Side-chain swaps in a minibinder against an actinomycete fucose-specific lectin

A proline flanked by glycines is the landmark of this site on the target, a fucose-specific lectin from Actinomycetes (the sequence may be one domain of it). The starting design, a 79-residue minibinder, sets aromatic rings against it.

Target sequence: MAWTQITGMTTTLPVAMIYGRDQELFVFAVSTDQRLHLNRKPADTWLGWTPFPQPGQTKYAVAAAQGPGGNVIVFHTGLNGKLYQSGQSGDDWTPWELLDGGAGSTPQAMAVAQTGKNMAWCHIGADNRVYTDAIEFLTAE

Starting binder: GIKTLWIRIGKYLFFLEYDENDDEEEIEEIADRKAEEAEREGIVDDVEKLKEVLRKIIAEVDEEIKKKGLPIKILRYKN

The two are predicted to dock like this:
């Protein structure tokens, strides 16, 4: 087994990787210009790095999770310390929205974990304590 | 193609898939109105009542599509 380079990106921050629908891989990386970039592998070829379609900046590693229906959700800490999320909608992404109504603030990256039925995330606050919240996925069935 | 509307009520997340040719603004209005009603009624922590809210959103969206003569139907999700 040998490592393969996903070419075209240089970063010093951790990347986030997650499967979406149909075994498509998503990789998110924050470039040195503080912009989030996305690369996708829907089959056996990486399509290439592109800026994330929704404008915004971050200097922290991002987090990603697989949401209901295999839609990817991505999270970042903005330069203002607030927590944001964006969800996949077809070939596009929803505008960045404040997580939890903007109640949380952090000077660091955040972490996320998920199952097929729920998601939880955590961050440190400005007081250096650990905070968490969670959401449950529901359907009409 | 298929688009996704994300709806959060309390600590629960719902989503609806719909055809890009449907009236997104009307679908969003129906969902927002029903979500606001659920929050006013204080049912943000009751799973079975929230599922019923989602069913009502779907039913109202389907009826408005039918009234306007639009042939495209919103797809429903399974767990």
């Amino acid at each position: 087994m040998a490592w393969t380079q996903i070419t075209g990106m240089t970063t010093t921050l951790p990347v986030a990787m997650i499967y979406g629908r149909d075994q498509e891989l998503f990789v998110f990386a924050v470039s040195t210009d503080q912009r989030l970039h996305l690369n996708r592998k829907p089959a056996d070829t990486w399509l290439g790095w592109t800026p994330f379609p929704q404008p915004g900046q971050t200097k922290y590693a991002v987090a990603a999770a697989q949401g209901p229906g295999g839609n990817v959700i991505v999270f970042h800490t903005g330069l203002n310390g607030k927590l944001y999320q964006s969800g996949q909608s077809g070939d596009d992404w929803t505008p960045w929205e404040l997580l939890d109504g903007g109640a949380g603030s952090t000077p660091q990256a955040m972490a996320v974990a998920q199952t097929g039925k729920n998601m939880a995330w955590c961050h440190i606050g400005a007081d250096n304590r650990v905070y968490t919240d969670a959401i449950e996925f529901l359907t009409a069935e | 193609g298929i688009k996704t509307l994300w709806i959060r009520i309390g600590k629960y997340l719902f989503f609806l898939e719909y055809d890009e040719n449907d009236d997104e603004e009307e679908i969003e209005e129906i969902a927002d109105r029903k979500a606001e009603e659920a929050e006013r009624e204080g049912i943000v922590d009751d799973v079975e009542k929230l599922k019923e809210v989602l069913r009502k959103i779907i039913a109202e969206v389907d009826e408005e599509i039918k009234k306007k003569g639009l042939p495209i139907k919103i797809l429903r999700y399974k767990n």

All structures and binding outcomes here are computer predictions, not measurements.

That proline is target Pro68, and the rings belong to binder Trp6 and Phe15. The binder's second strand pairs with the target's last strand through backbone hydrogen bonds to Glu136 and Leu138, while its second helix lies along the target's tail. Each mutant is made from, and compared with, the best design so far, called the template.

1. K11E ranks lower than the starting template. Binder Lys11 sits in a loop and shares a backbone hydrogen bond with target Glu136, whereas the mutant has no reliably predicted position on the target. Glutamate could make the same backbone bond, so the likely trouble is its negative charge near an acidic target residue.

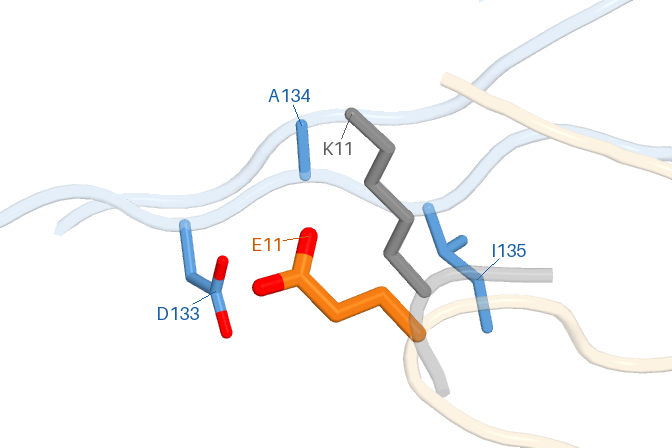
K11E overlaid on the template's pose near target Asp133, Ala134 and Ile135, with the old side chain gray, the new one orange and target residues blue. Dashes in these pictures mark polar contacts in a single prediction; the text follows the consensus of the predictions, so the two can differ.

2. L70K is predicted to be tolerated, ranking about level, and the template stays. Neither leucine nor lysine at this binder loop position keeps hold of the target. A salt bridge appears between binder Arg76 and target Glu141, without a net benefit.

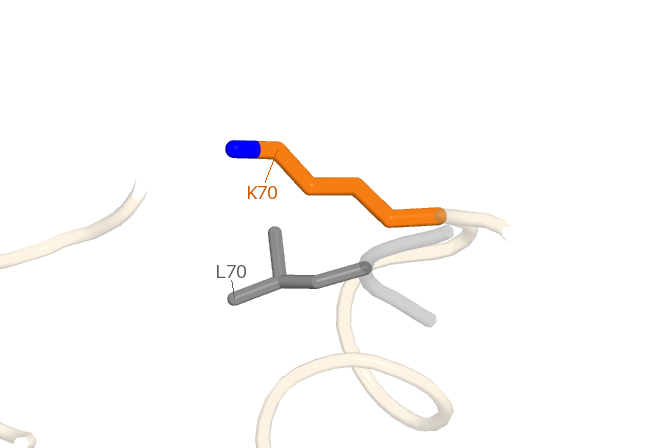
L70K, with no target residue close enough to draw.

3. With V47I and K51V together, computed binding goes down. In the binder's second helix, Val47 rests on target Leu138 and Lys51 hydrogen-bonds to the backbone of target Glu141. The mutant cannot be placed with confidence. Valine cannot offer lysine's side-chain hydrogen bond, and isoleucine may crowd its neighbours, but either swap could be responsible.

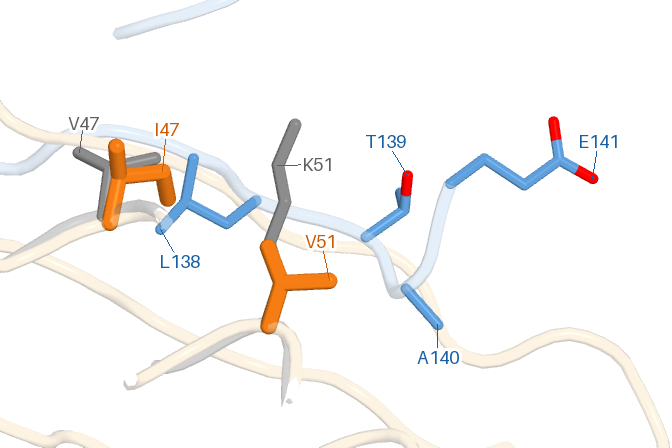
K51V and V47I overlaid on the template's pose, beside target Leu138 through Glu141.

4. The combination of R8Q, E17K and K78Q is predicted to be damaging. In the template, binder Arg8 leans on target Ile135, binder Glu17 forms a salt bridge with target Arg21, and binder Lys78 grazes target Glu141. The mutant's docking is uncertain. Charge reversal opposite the target arginine is a plausible cause, though it is not isolated here.

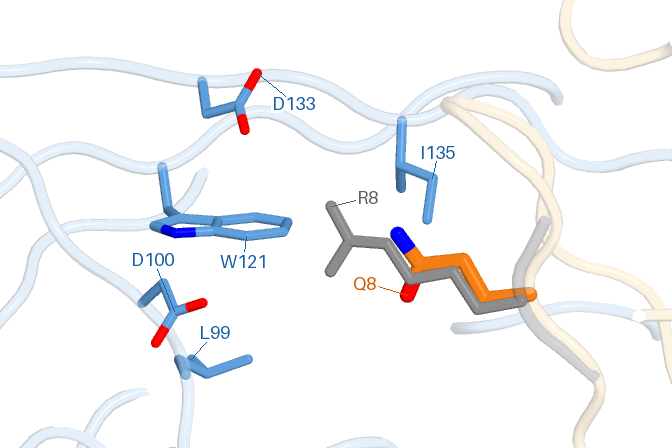
R8Q among target Leu99, Trp121, Asp133 and Ile135.

5. T4Q plus K78A ranks lower. Binder Thr4, on the first strand, fits against target Ser89 and makes a backbone hydrogen bond to it, while binder Lys78 is marginal to the interface. No dependable arrangement emerges for the mutant. Glutamine may be too long for threonine's place, but the effects of the swaps cannot be separated.

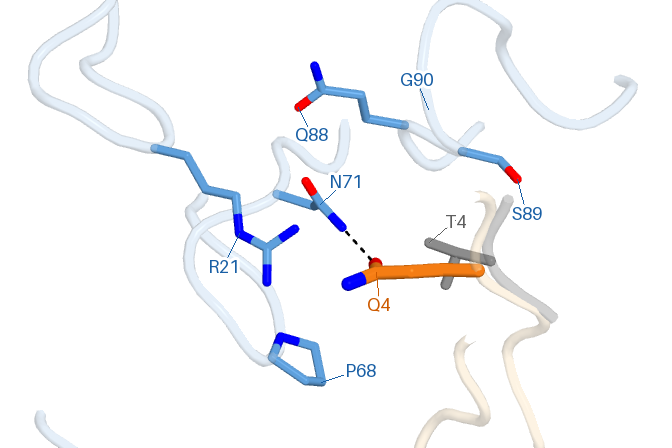
T4Q with target Asn71, Gln88, Ser89 and Gly90.

6. E17R alone brings computed binding down. It replaces the acid on the binder's second strand that pairs with target Arg21, and the complex is no longer confidently modelled. Trading attraction for repulsion would explain both this result and the one involving lysine in mutant 4.

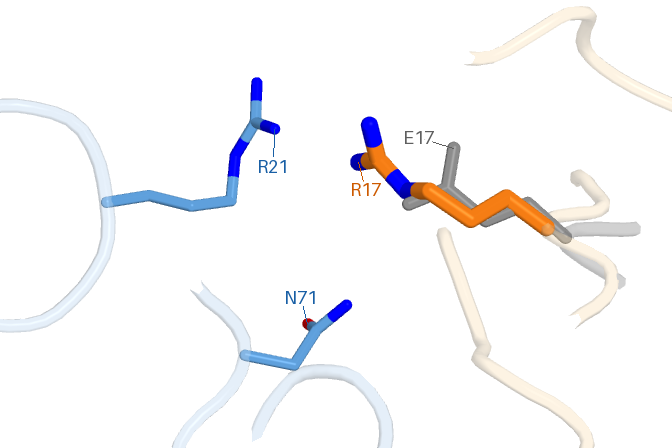
E17R beside target Arg21 and Asn71.

7. T4F is predicted to be damaging. The close fit of binder Thr4 against target Ser89 gives way to an uncertain placement of the whole binder. Taken with the glutamine in mutant 5, this suggests that the target loop suits a small polar neighbour better than a long or bulky one.

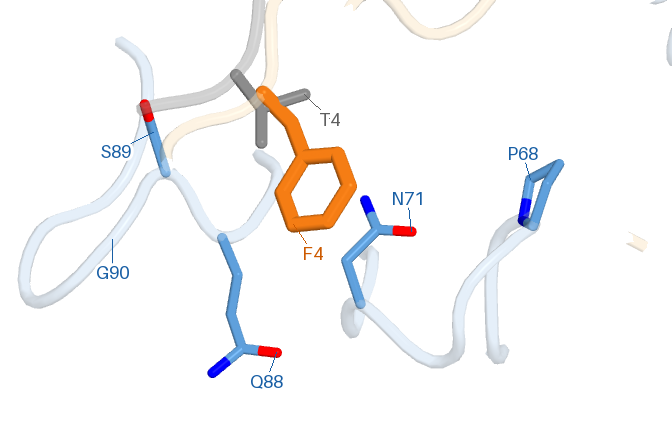
T4F with target Pro68, Asn71, Gln88 and Ser89.

8. E29R ranks higher and becomes the template. The position is on the binder's first helix, where neither side chain makes a lasting target contact. Elsewhere, binder Leu13 now meets target Pro68 and binder Lys51 lies against target Leu138. The benefit may be indirect, through the binder's fold or overall charge.

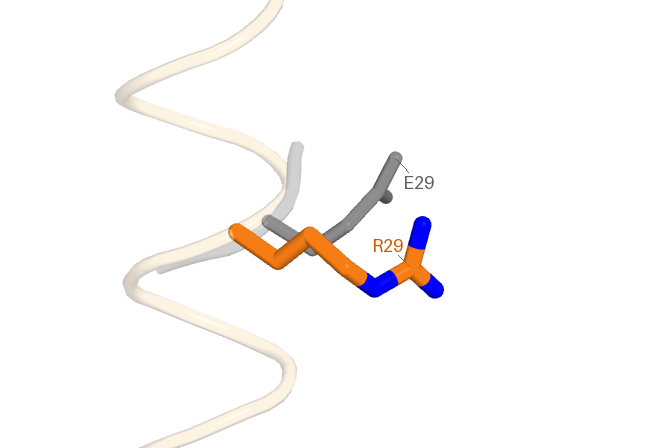
E29R, with no target residue within drawing range.

9. Computed binding drops with E28Y. Binder Glu28, also on the first helix, has no steady partner on the target, and tyrosine only brushes target Thr94. Binder Val47 and Tyr77 gain contact with target Leu138 and Thr139 respectively, but binder Lys51 loses both target Leu138 and its hydrogen bond to the target Glu141 backbone. Those losses may outweigh the gains.

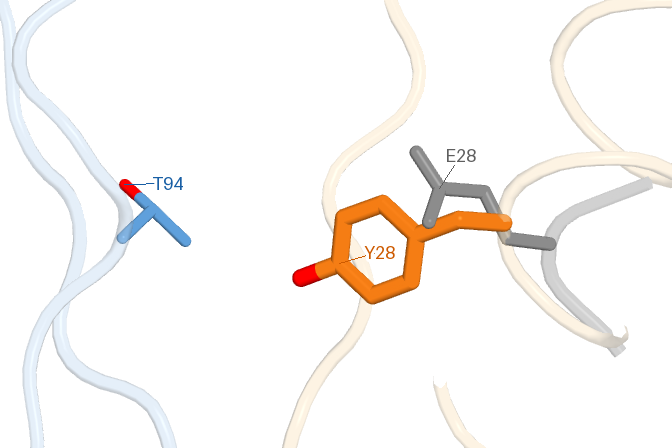
E28Y near target Thr94.

10. W6L with K78T ranks far lower. Binder Trp6 nestles among target Pro68, Asn71, Ile73 and Gly87 and hydrogen-bonds to the backbone of target Gln88. In this template, binder Lys78 also forms a salt bridge with target Glu141. The mutant has no trustworthy docked structure. Leucine lacks tryptophan's broad face and ring NH, and threonine lacks lysine's charge, so both swaps could contribute.

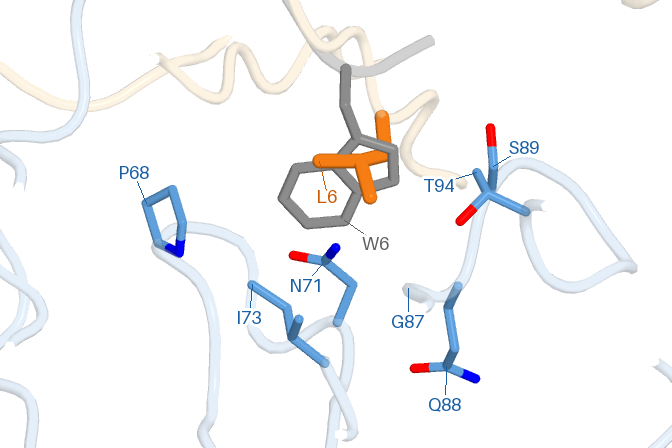
W6L among target Pro68, Asn71, Ile73, Gly87 and Gln88.

11. F15M lowers computed binding. Binder Phe15, on the second strand, covers target Pro68 and Gly69, and with methionine the binding mode becomes unclear. Aromatic rings stack well on proline and exposed backbone, so a flexible chain is probably a poor substitute even though it is hydrophobic.

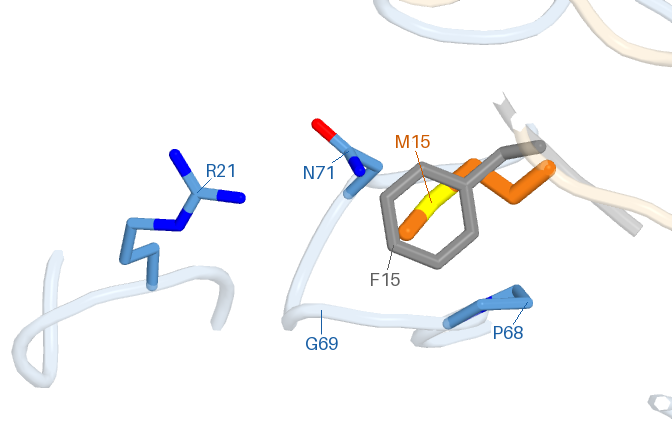
F15M with target Arg21, Pro68, Gly69 and Asn71.

12. D19P and D32E together are predicted to be advantageous, and both enter the template. These binder positions, on the second strand and first helix, have no persistent target contact before or after. Binder Arg8 gains a hydrogen bond to target Gln85, and binder Arg76 gains one to the target Gly69 backbone while approaching the like-charged target Arg21. Binder Arg55 stops resting on target Ala140. These mixed changes do not clearly explain the gain.

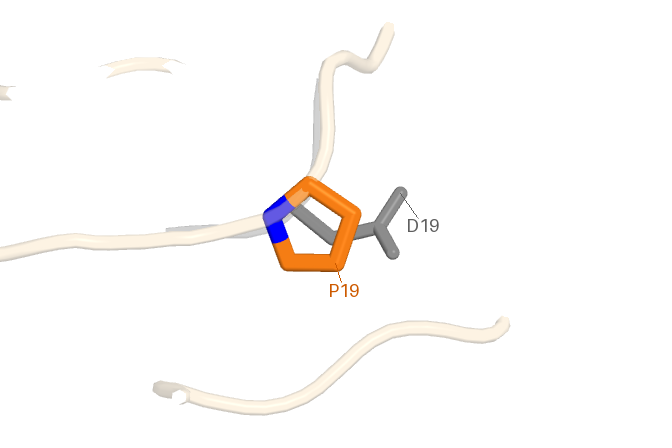
D19P, with no target residue near enough to show.

13. The triple swap R8A, F14I and L54I sends computed binding sharply down. In the template, binder Arg8 touches target Gln85 and Ile135, binder Phe14 meets target Thr139, and binder Leu54 sits on target Leu138 and Ala140. The mutant's position is unresolved. Alanine removes arginine's reach and the isoleucines reshape the surface facing the target's tail, but no single swap can be blamed.

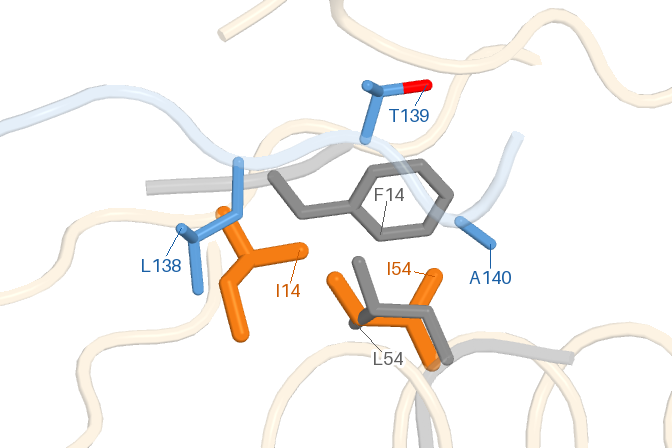
L54I and F14I beside target Leu138, Thr139 and Ala140.

14. The mutant carrying L13I, F14L and I65R ranks higher and is the new template. Binder Ile13 keeps leucine's backbone bonds and its contacts with target Ile135 and Phe137, though not Pro68. Binder Leu14 merely skims target Leu138, where phenylalanine met Thr139, and binder position 65, on the second helix, stays out of the interface. Binder Thr4 gains hydrogen bonds to target Gln88 and Ser89, while binder Trp6 gains target Phe137 but loses its Gln88 bond. Binder Arg8 and Phe15 release target Ile135 and Gly69 respectively. Isoleucine's preference for strands may help, but the credit belongs to the set.

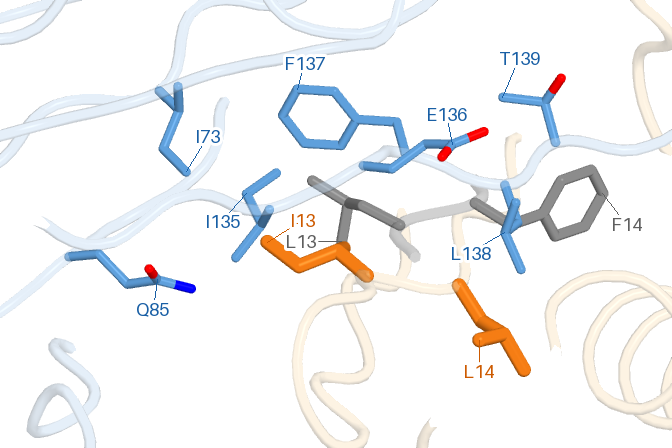
L13I and F14L along target Ile135 through Thr139.

15. R76M is predicted to be severely damaging. Binder Arg76, in the terminal loop, lies against target Ala140 and Glu141, whereas methionine makes no sustained contact. Among other shifts, binder Lys51 and Ile58 let go of the target's tail as binder Leu50 and Leu54 gain contacts there. A long, positive side chain probably suits the target's acidic end.

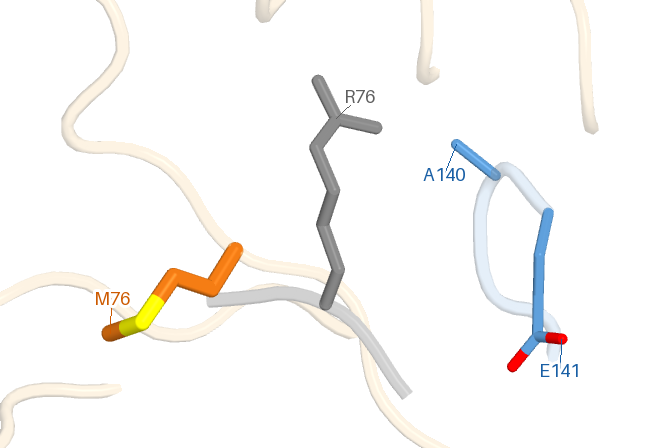
R76M with target Ala140 and Glu141.

16. Y77F ranks far below the template. Binder Tyr77, in the same loop, spans target Pro68, Gly69 and Thr139 and shares a backbone hydrogen bond with target Ala140. Phenylalanine retains only the Thr139 contact. The hydroxyl seems to help seat the ring and its loop, although no hydrogen bond from it to the target is identified.

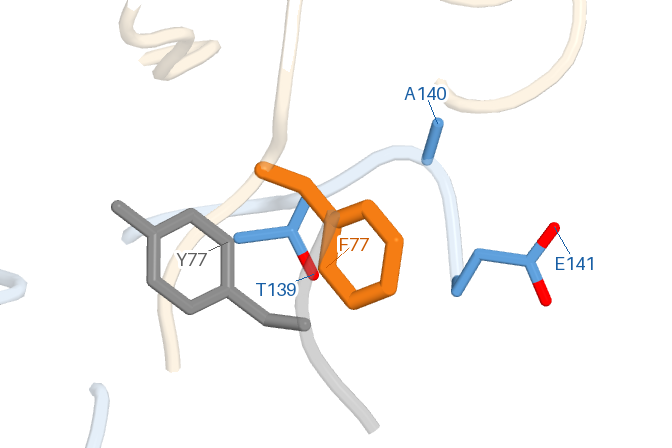
Y77F, with the old binder overlaid on the new pose, near target Thr139, Ala140 and Glu141.

17. K11M with L75V leaves computed binding about unchanged, so neither is kept. Binder Met11 preserves the backbone bond to target Glu136, and binder Val75, like leucine, just grazes target Ala140. Position 11 apparently needs no positive charge, which supports the idea that the added acid is the problem in mutant 1.

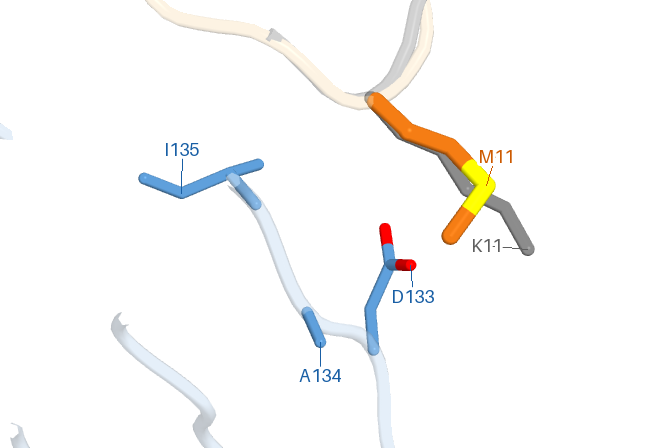
K11M near target Asp133, Ala134 and Ile135.

18. With I2L, computed binding goes up, and the swap joins the template. Both residues, at the start of the binder's first strand, make a backbone hydrogen bond with target Gly90. Binder Trp6 regains its bond to the target Gln88 backbone, so leucine may let the strand settle better. That bond also returns in mutants 15 and 16, however, so it is no guarantee of improvement.

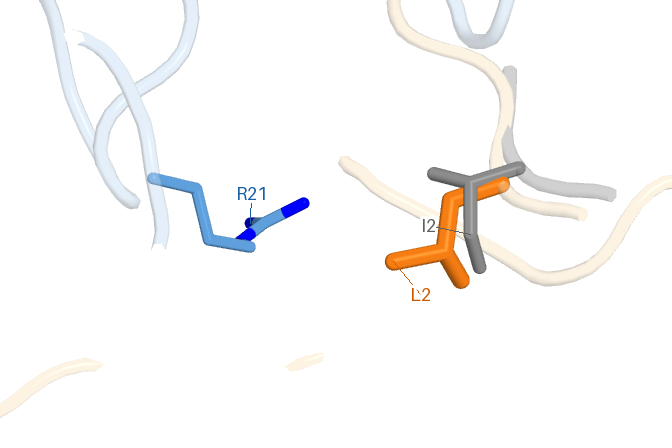
I2L with target Arg21.

19. F15I ranks much lower. Isoleucine keeps the binder's backbone bond to target Leu138 and its contact with target Pro68, but exchanges target Asn71 and Thr139 for Phe137. Binder Thr4 trades hydrogen bonds to target Gln88 and Ser89 for one to Asn71, and binder Trp6 loses target Gly67. As with methionine, the likely reason is that an aliphatic chain cannot cover this surface as a flat ring does.

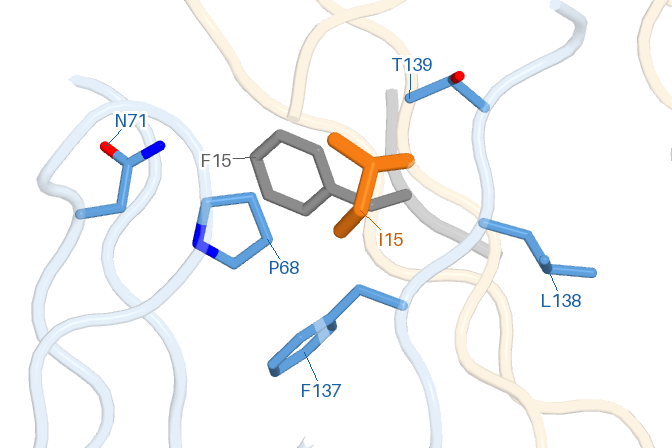
F15I among target Pro68, Asn71, Phe137, Leu138 and Thr139.

The best design is mutant 18, which carries I2L, L13I, F14L, D19P, E29R, D32E and I65R. It ranks far above the start, and its interface is predicted with confidence.

Final binder: GLKTLWIRIGKYILFLEYPENDDEEEIERIAERKAEEAEREGIVDDVEKLKEVLRKIIAEVDEERKKKGLPIKILRYKN

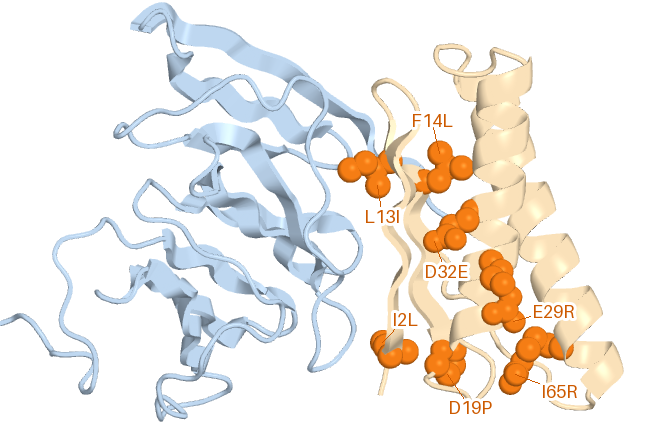
The final complex, with the target pale blue, the binder pale orange and side chains that differ from the start as orange spheres.

The predictions favor a binder that surrounds target Pro68 with aromatic rings: Phe15, Tyr77 with its hydroxyl, and Trp6, though the last is never swapped alone. They favor backbone pairing from binder positions 11, 13 and 15 to target Glu136 and Leu138, with a branched hydrophobic residue at 13 over target Ile135 and Phe137. Binder Val47, Lys51, Leu54 and Ile58 supply aliphatic surface against the target's tail. At the edges, the preferred binder residues are a small polar Thr4 by target Ser89, an acidic Glu17 opposite target Arg21, and Arg76 by target Glu141. Swaps outside the interface can also help, for less clear reasons. In the binder, the predictions argue against an acid at 11, a positive charge at 17, bulk at 4, methionine at 76, phenylalanine at 77 and aliphatic replacements for the rings around the target's proline.